# Substitutions in a minibinder against peptide deformylase

The target is peptide deformylase from Neisseria meningitidis serogroup A / serotype 4A.

Target sequence: MALLNILQYPDERLHTVAKPVEQVDERIRKLIADMFETMYESRGIGLAATQVDVHERVVVMDLTEDRSEPRVFINPVIVEKDGETTYEEGCLSVPGIYDTVTRAERVKVEALNEKGEKFTLEADGLLAICVQHELDHLMGIVFVERLSQLKQGRIKTKLKKRQKHTI

Starting binder sequence: SEREEREAEVGQEVFHQLQYLIFKLPPEVREELREEIYEIARRQMRAGGSEEDVFREARRVARRVAKAARAAEEARRRQ

Structure prediction before any mutation:
Amino acid sequence: MALLNILQYPDERLHTVAKPVEQVDERIRKLIADMFETMYESRGIGLAATQVDVHERVVVMDLTEDRSEPRVFINPVIVEKDGETTYEEGCLSVPGIYDTVTRAERVKVEALNEKGEKFTLEADGLLAICVQHELDHLMGIVFVERLSQLKQGRIKTKLKKRQKHTI
Amino acid sequence: SEREEREAEVGQEVFHQLQYLIFKLPPEVREELREEIYEIARRQMRAGGSEEDVFREARRVARRVAKAARAAEEARRRQ
């Protein structure tokens, strides 16, 4: 079982746009397994491959307490958005930073599962928020970059102060 | 103070890690639980506890709150 290294904002590799997975094979299934182990170990509910320095369109999620509902999205595309909601988001790549982001309230996403089969999911609530958050990662977008420039500046200052104290 | 900042940071992180229980709570209940989790972090860490100790206690409290919220919702629907 391999725990992957989670890239930390503002690492430039977090801004890399992921390429589509061409074939869902054992390499991809191995990546998915490692991503789940990494996500669970960090007590996250979602993880994008970009965050572990793999630049392919792979996302894993599990929003349950008992980790009984693992979800896999390969080559995901949001095909419909509706409504608007705000939520205080956090990210495994931006530890200690939490702020309110505006997202669509409902989304319809098309993707492949770990067997390479197409599926469609209509999501609301926390699931819709998480899908949008993780798919942003695949486009090289971290949630703090959706905040005002003033807030982004404050976050960068806080992160620089933290770096000076961690040696 | 740096201690108080660290305690608040742990509390906020634990609150976020429990979002799967917290998301479904009414807003007022959610904010009360946030304050309670912050207090758990302060108390545990001042007593020499680890972040894991904070998480475990906070999860137990969050489960209890979530169970109570579900029971209240069901009782309301039956009336």
């Amino acid at each position: 079982m391999a725990l992957l290294n989670i890239l930390q904002y503002p690492d430039e590799r977090l801004h890399t746009v992921a390429k589509p997975v061409e074939q869902v094979d054992e390499r991809i299934r191995k990546l998915i397994a490692d991503m789940f182990e990494t996500m669970y170990e960090s007590r996250g509910i979602g993880l994008a491959a970009t965050q572990v320095d793999v630049h392919e369109r792979v996302v894993v999620m599990d929003l349950t307490e008992d980790r009984s509902e693992p979800r896999v999205f390969i080559n995901p595309v949001i095909v419909e958005k509706d409504g608007e909601t705000t939520y205080e988001e956090g990210c495994l790549s931006v530890p200690g930073i939490y702020d309110t982001v505006t997202r669509a309230e409902r989304v319809k996403v098309e993707a492949l599962n770990e067997k390479g089969e197409k599926f469609t999911l209509e999501a609301d609530g926390l699931l819709a928020i998480c899908v949008q958050h993780e798919l942003d990662h695949l486009m090289g977008i971290v949630f703090v970059e959706r905040l005002s420039q003033l807030k982004q500046g404050r976050i960068k200052t806080k992160l620089k102060k933290r770096q000076k104290h961690t040696i | 103070s740096e201690r108080e900042e660290r305690e608040a940071e742990v509390g906020q992180e634990v609150f976020h890690q429990l979002q799967y229980l917290i998301f479904k709570l009414p807003p007022e209940v959610r904010e009360e639980l946030r304050e309670e989790i912050y207090e758990i972090a302060r108390r545990q860490m001042r007593a020499g506890g680890s972040e894991e100790d904070v998480f475990r206690e906070a999860r137990r409290v969050a489960r209890r709150v979530a169970k109570a919220a579900r029971a209240a919702e069901e009782a309301r629907r039956r009336q």

All structures and binding changes described here are computational predictions, not experimental observations.

## Binder helix 3 and the target's Arg43 and Glu65

Round 1 makes Phe55Gln + Arg59Gln in binder helix 3, where Phe55 rests against the target's Arg43 and Arg59 grazes its Glu65. Computed binding goes down sharply, and the variant cannot be placed reliably on the target. An aromatic ring can stack against arginine in a way glutamine cannot, so losing Phe55 may contribute.

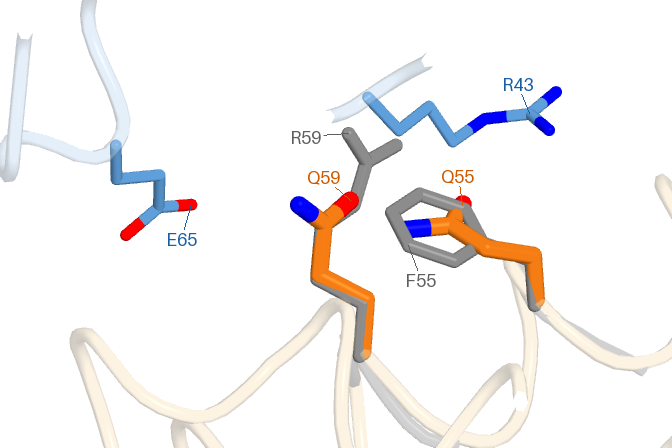
Phe55Gln + Arg59Gln near the target's Arg43 and Glu65, with old side chains gray, new ones orange and target residues blue. Only one of the repeated predictions is pictured each time, with dashes for its possible hydrogen bonds; the text goes by what most predictions agree on, which may be fewer bonds.

## Binder helix 1 and the flanking salt bridges

Round 2 tries His16Tyr + Leu21Ala + Phe23Leu + Glu52Ala. In helix 1, His16 lies against the target's Gly90 and Tyr98, Leu21 brushes Glu65, and Phe23 sits among Tyr87, Gly125, Leu126 and Ile129; in helix 3, Glu52 forms a salt bridge with Arg43. The predicted effect is strongly negative, with no dependable bound structure. Leucine may underfill the hydrophobic site of Phe23, and alanine cannot pair with Arg43.

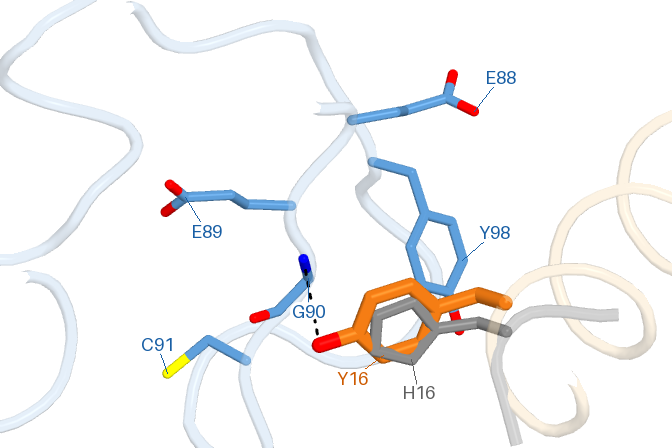
His16Tyr with the target's Glu88, Glu89, Gly90, Cys91 and Tyr98.

In round 3, Tyr20Lys + Leu21Tyr + Phe23Tyr + Phe55Asp changes two binder residues beside the target's Glu65, the ring next to Leu126 and the ring against Arg43. It comes out far behind in the prediction, its placement uncertain. All four positions become more polar, which may weaken nonpolar contact.

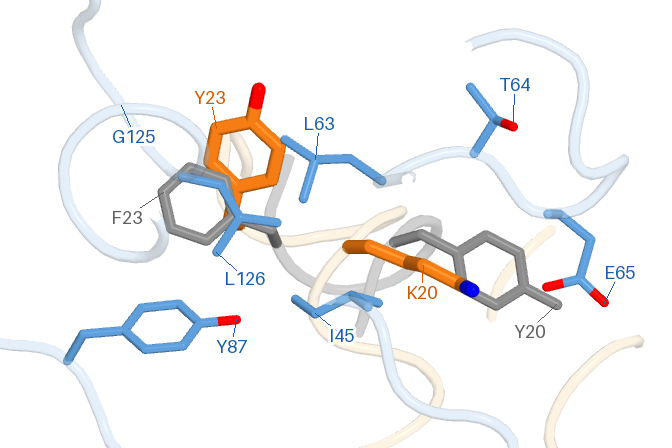
Phe23Tyr and Tyr20Lys with target residues including Ile45, Glu65, Tyr87 and Leu126.

Round 4 combines Glu9Lys + Leu21Val + Arg63Met. Glu9 of helix 1 just reaches the target's Lys158, Leu21 skims Glu65, and Arg63 of helix 3 lies against Glu65 in a salt bridge. Computed binding goes down steeply, leaving the complex poorly defined. Lysine could repel Lys158, and methionine offers Glu65 no charge.

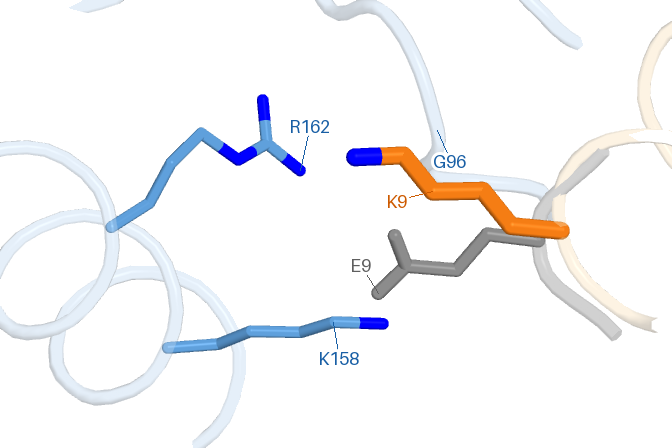
Glu9Lys with the target's Gly96, Lys158 and Arg162.

His16Tyr + Arg34Ala, in round 5, replaces the histidine beside the target's Gly90 and Tyr98 and the helix 2 arginine paired with Glu88. The predicted effect is large and negative, and no trustworthy arrangement emerges. Tyrosine may be too bulky so near the target backbone, although the missing charge could also matter.

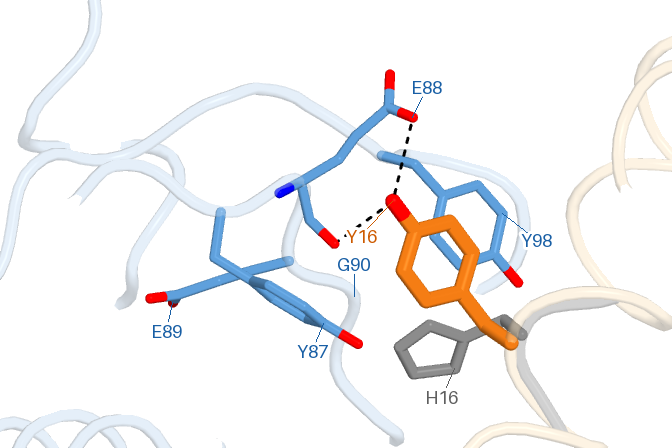
His16Tyr with the target's Tyr87 through Gly90 and Tyr98.

Round 6 introduces Glu9Asp + Gln12Ser + His16Phe + Arg59Lys. Beforehand, Gln12 and His16 both meet the target's Tyr98, His16 also meets Gly90, and Glu9 and Arg59 lightly touch Lys158 and Glu65, respectively. The variant falls far behind in the prediction. Yet Asp9 and Lys59 form salt bridges with those partners, Ser12 keeps Tyr98, and binder Gln17 gains a hydrogen bond to Arg43. Phe16 stays against Tyr98 but exchanges Gly90 for Glu88. The added polar contacts do not explain the loss; a poorer fit at position 16 might.

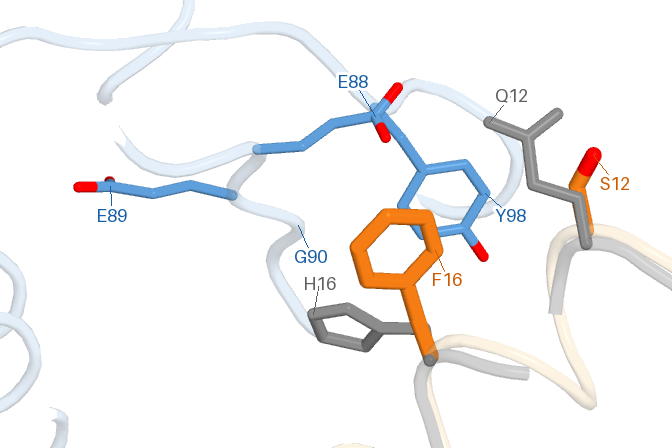
His16Phe and Gln12Ser with the target's Glu88, Glu89, Gly90 and Tyr98.

Round 7 tests Glu13Tyr + Phe23Tyr + Phe55Trp, altering a marginal helix 1 contact with the target's Tyr98 and the rings against Leu126 and Arg43. Computed binding goes down heavily, with no reliable placement. Each side chain grows, so crowding is one possible cause.

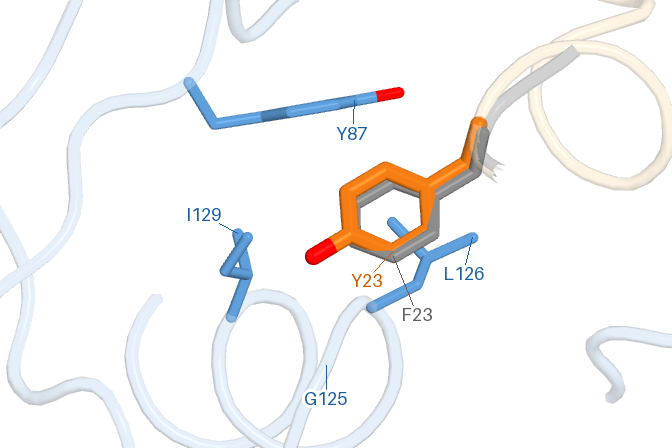
Phe23Tyr with the target's Tyr87, Gly125, Leu126 and Ile129.

## Contacts around the target's Arg43 and Glu88

Round 8 makes Glu13Leu + Arg34Leu + Glu52Asp + Arg63Ile. Glu13 grazes the target's Tyr98, while the other three form salt bridges with Glu88, Arg43 and Glu65, respectively. The predicted effect is strongly negative, and the binding geometry is unresolved. Aspartate preserves its charge, but hydrophobic residues at 34 and 63 probably suit their acidic neighbors poorly.

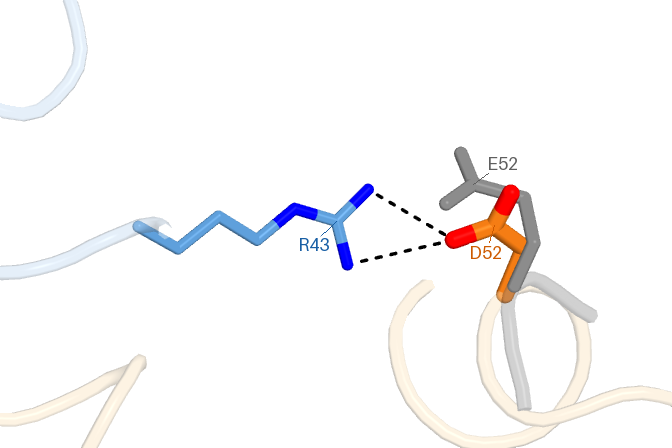
Glu52Asp with the target's Arg43.

In round 9, His16Asn + Gln19Arg + Phe55Glu replaces the rings beside the target's Tyr98 and Arg43, along with helix 1's Gln19, which contacts Ile45 and hydrogen-bonds to Tyr87. This comes out far behind in the prediction and lacks a credible bound structure. Glutamate could pair with Arg43, but that may not make up for losing two flat rings.

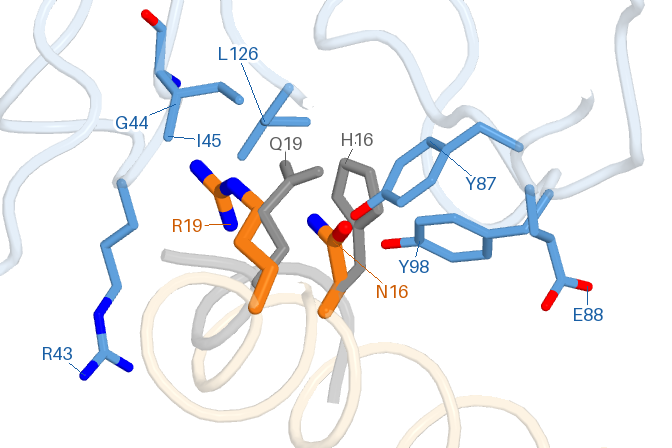
Gln19Arg and His16Asn with target residues including Ile45, Tyr87, Glu88 and Tyr98.

Round 10 applies Pro27Ala + Arg34Lys + Phe55Leu + Arg60Glu. Pro27 in helix 2 and Arg60 in helix 3 make no lasting target contact; Arg34 pairs with the target's Glu88, and Phe55 leans on Arg43. Computed binding goes down by a wide margin, and the binder's position is uncertain. Leucine may be a poor stand-in for the ring, or the changes at 27 and 60 may disturb the fold.

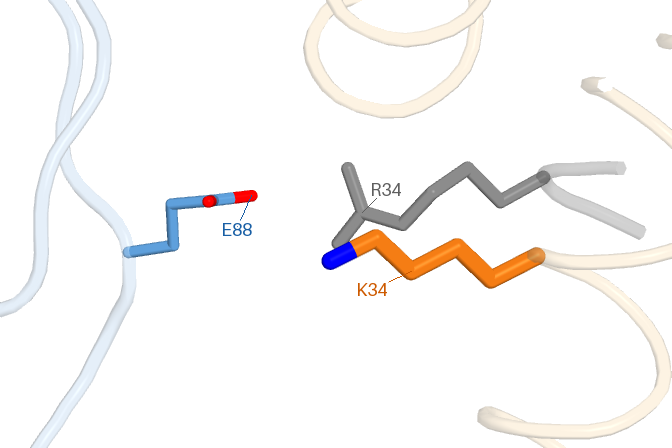
Arg34Lys with the target's Glu88.

Leu21Gly + Arg34Ile + Glu52Arg, in round 11, alters the light contact with the target's Glu65 and the salt bridges to Glu88 and Arg43. The predicted effect is severely negative, with no well-defined complex. Arg52 would face a like charge, and glycine tends to destabilize helices; either could contribute.

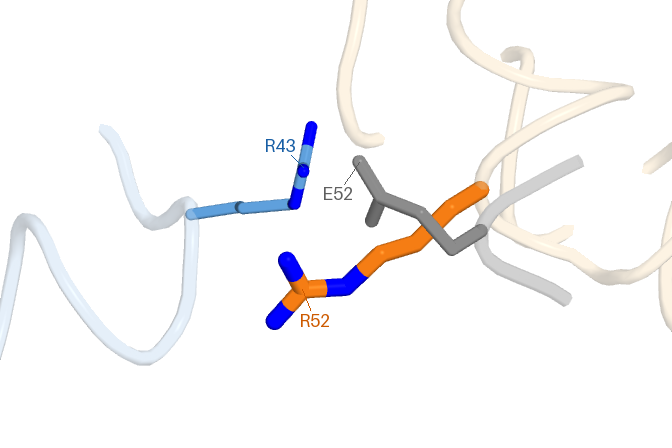
Glu52Arg with the target's Arg43.

Round 12 brings Glu9Trp + Leu21His + Glu52Trp + Phe55Asp. The first two positions lightly touch the target's Lys158 and Glu65, and the last two flank Arg43. The variant comes out far behind in the prediction and cannot be positioned dependably. Swapping the places of acid and ring around Arg43 may spoil both interactions. The starting binder remains the best design so far.

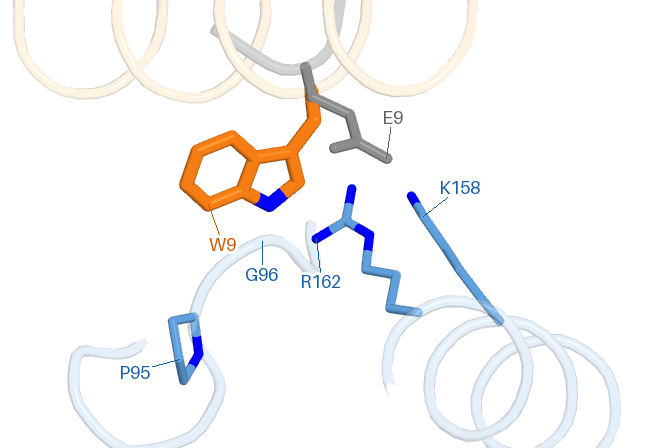
Glu9Trp with the target's Pro95, Gly96, Lys158 and Arg162.

## The middle of binder helix 1

Round 13 pairs Gln19Arg + Tyr20Met. Gln19 contacts the target's Ile45 and hydrogen-bonds to Tyr87, and Tyr20 rests against Glu65. Computed binding goes up, and both substitutions are carried forward. Arg19 keeps Ile45 but loses the hydrogen bond, Met20 keeps Glu65, and binder Gln17 gains a hydrogen bond to Arg43. Flexible methionine may fit the target loop more easily than tyrosine, though the two substitutions cannot be separated. Arg19 was also present in round 9, suggesting that its companions caused that loss.

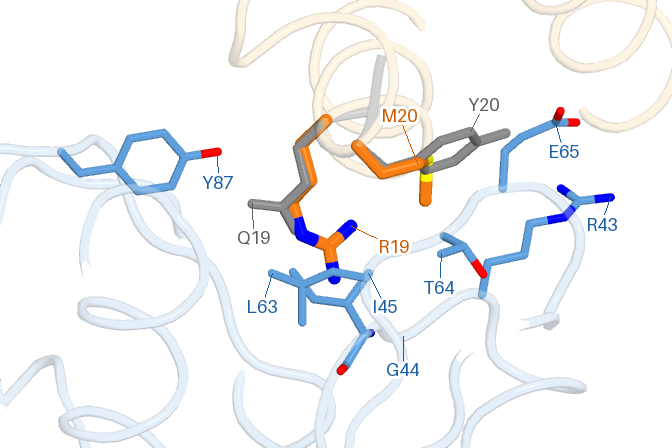
Gln19Arg + Tyr20Met with target residues including Arg43, Ile45, Glu65 and Tyr87.

Round 14 adds Glu2Val + His16Phe + Arg19Lys to this design. Glu2, early in helix 1, is clear of the target, His16 meets the target's Gly90 and Tyr98, and Arg19 meets Ile45. The predicted effect is strongly negative. Val2 remains out of contact, Phe16 retains both partners, and Lys19 touches Tyr87 as well as Ile45, so the contacts offer no clear explanation. As in round 6, phenylalanine lacks histidine's polar nitrogens, which may matter beside the target backbone.

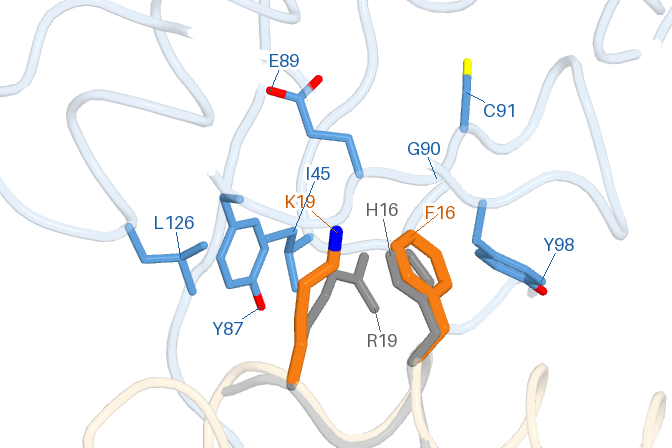
His16Phe and Arg19Lys with target residues including Ile45, Tyr87, Gly90 and Tyr98.

In round 15, Glu2Arg + Glu9Asp + Met20Gln + Phe23Tyr changes the noncontacting Glu2, the faint contact with the target's Lys158, the methionine against Glu65 and the ring in the hydrophobic site. It comes out behind the best design so far in the prediction. Arg2 and Asp9 gain no contacts. Gln20 spreads across Ile45, Leu63, Thr64 and Glu65, hydrogen-bonding to the Thr64 backbone, while Tyr23 hydrogen-bonds to the Leu126 backbone but loses Ile129. The new bonds may not repay the cost of burying polar groups and losing hydrophobic contact.

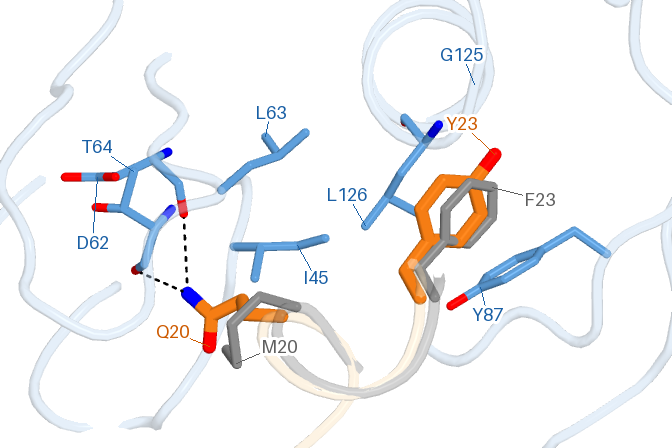
Phe23Tyr and Met20Gln with target residues including Ile45, Thr64, Tyr87 and Leu126.

## The charged rim and the end of binder helix 1

Round 16 makes Lys24Pro + Glu52Asp + Arg59Leu + Arg63Lys. Lys24, in the loop after helix 1, has no persistent target partner; Glu52 pairs with the target's Arg43, Arg59 grazes Glu65, and Arg63 pairs with Glu65. The predicted effect is positive, and all four are kept. Asp52 and Lys63 preserve the salt bridges, Lys63 also lies against Glu65, and Leu59 only brushes it. Binder Met20 extends to Leu63 and Thr64, while Gln17 loses its hydrogen bond. Pro24 makes no contact but might stiffen the loop and help seat helix 1. Asp52 is evidently tolerated here, despite round 8.

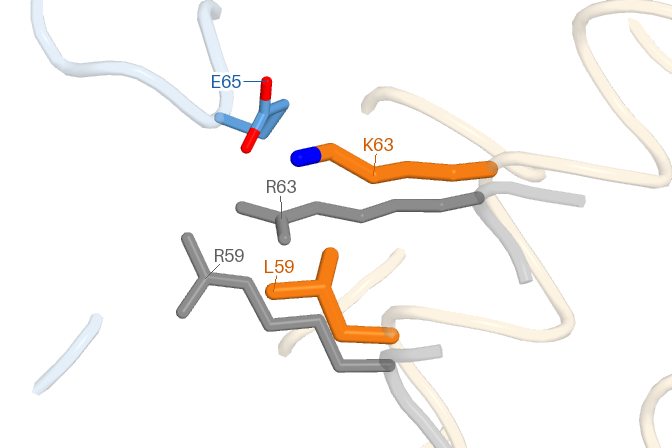
Arg63Lys and Arg59Leu with the target's Glu65.

Round 17 tries Glu13Lys + Ile22Thr + Arg34Lys. Glu13 skims the target's Tyr98, Ile22 of helix 1 has no regular target contact, and Arg34 pairs with Glu88. Computed binding goes up, making this the best design so far. Lys13 still skims Tyr98, Thr22 stays clear, and Lys34 only grazes Glu88. Binder His16 gains contact with Glu89, but Gln12 loses a hydrogen bond to Glu88 and Lys63 loses its salt bridge. These contacts do not readily explain the gain, although a more positive binder may suit the acidic Glu88 and Glu89.

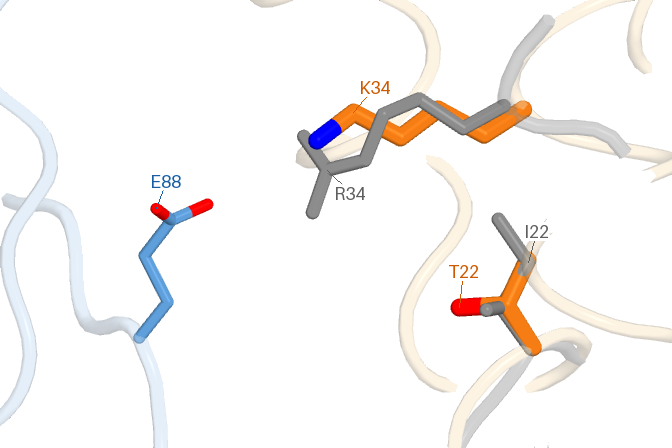
Arg34Lys and Ile22Thr with the target's Glu88.

Round 18 tests Gln17Arg + Phe23Trp + Lys34Met. Gln17 lies against the target's Arg43, Phe23 occupies the hydrophobic site, and Lys34 just reaches Glu88. The variant comes out far behind in the prediction, with no reliable placement. Tryptophan may overfill the site, Arg17 may repel Arg43, and methionine removes the charge near Glu88.

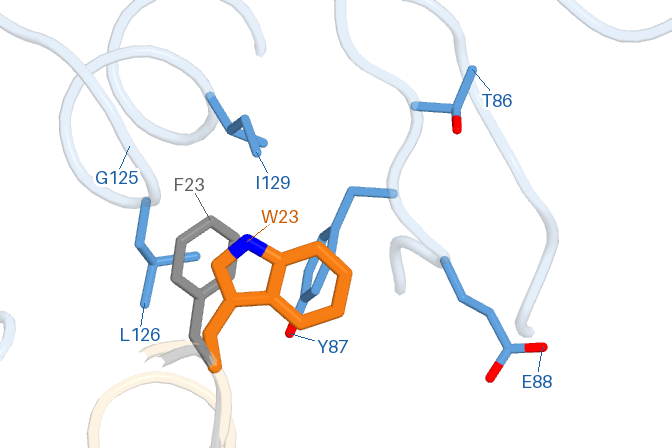
Phe23Trp, overlaid on the parent design's bound position, with target residues including Tyr87, Gly125, Leu126 and Ile129.

## The whole interface

The best design overall is that of round 17, which carries the substitutions of rounds 13, 16 and 17. It comes out far ahead of the starting binder in the prediction, and its interface is modelled with confidence.

Final binder sequence: SEREEREAEVGQKVFHQLRMLTFPLPPEVREELKEEIYEIARRQMRAGGSEDDVFREALRVAKRVAKAARAAEEARRRQ

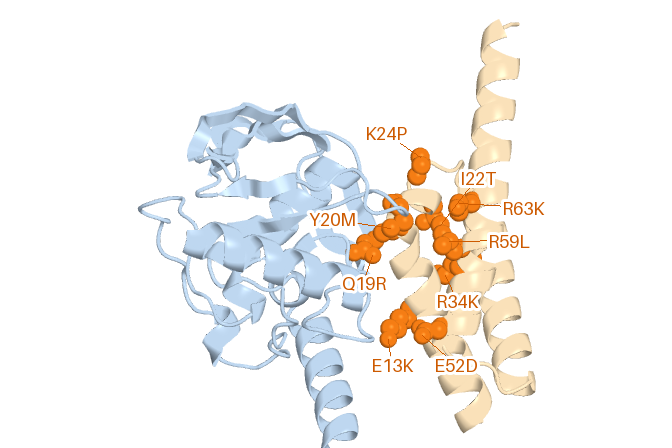
The final complex, with the target pale blue, the binder pale orange and side chains that differ from the start as orange spheres.

Because every round changed several residues, preferences at individual positions are inferences. The predictions favor a helix 1 with phenylalanine at 23, against the target's Tyr87, Gly125, Leu126 and Ile129, and histidine at 16, against Glu89, Gly90 and Tyr98. Long, flexible side chains suit the positions between them: Arg19 over the target's Ile45, and Met20 along Leu63, Thr64 and Glu65. Binder Gln12, Gln17 and Leu21 complete this face at Tyr98, Arg43 and Glu65, respectively.

On helix 3, the predictions favor an acid at 52 and phenylalanine at 55 around the target's Arg43, with Leu59 and Lys63 beside Glu65. Every favored design keeps a basic residue at 34 and 63, although neither forms a salt bridge in the final complex.

The predictions argue against replacing binder His16, Leu21, Phe23 or Phe55, since every variant that did so fell behind, and against placing like charges beside the target's Arg43. Extra hydrogen bonds and salt bridges did not by themselves raise computed binding; this target appears to reward well-fitted rings and nonpolar contact, bordered by compatible charges.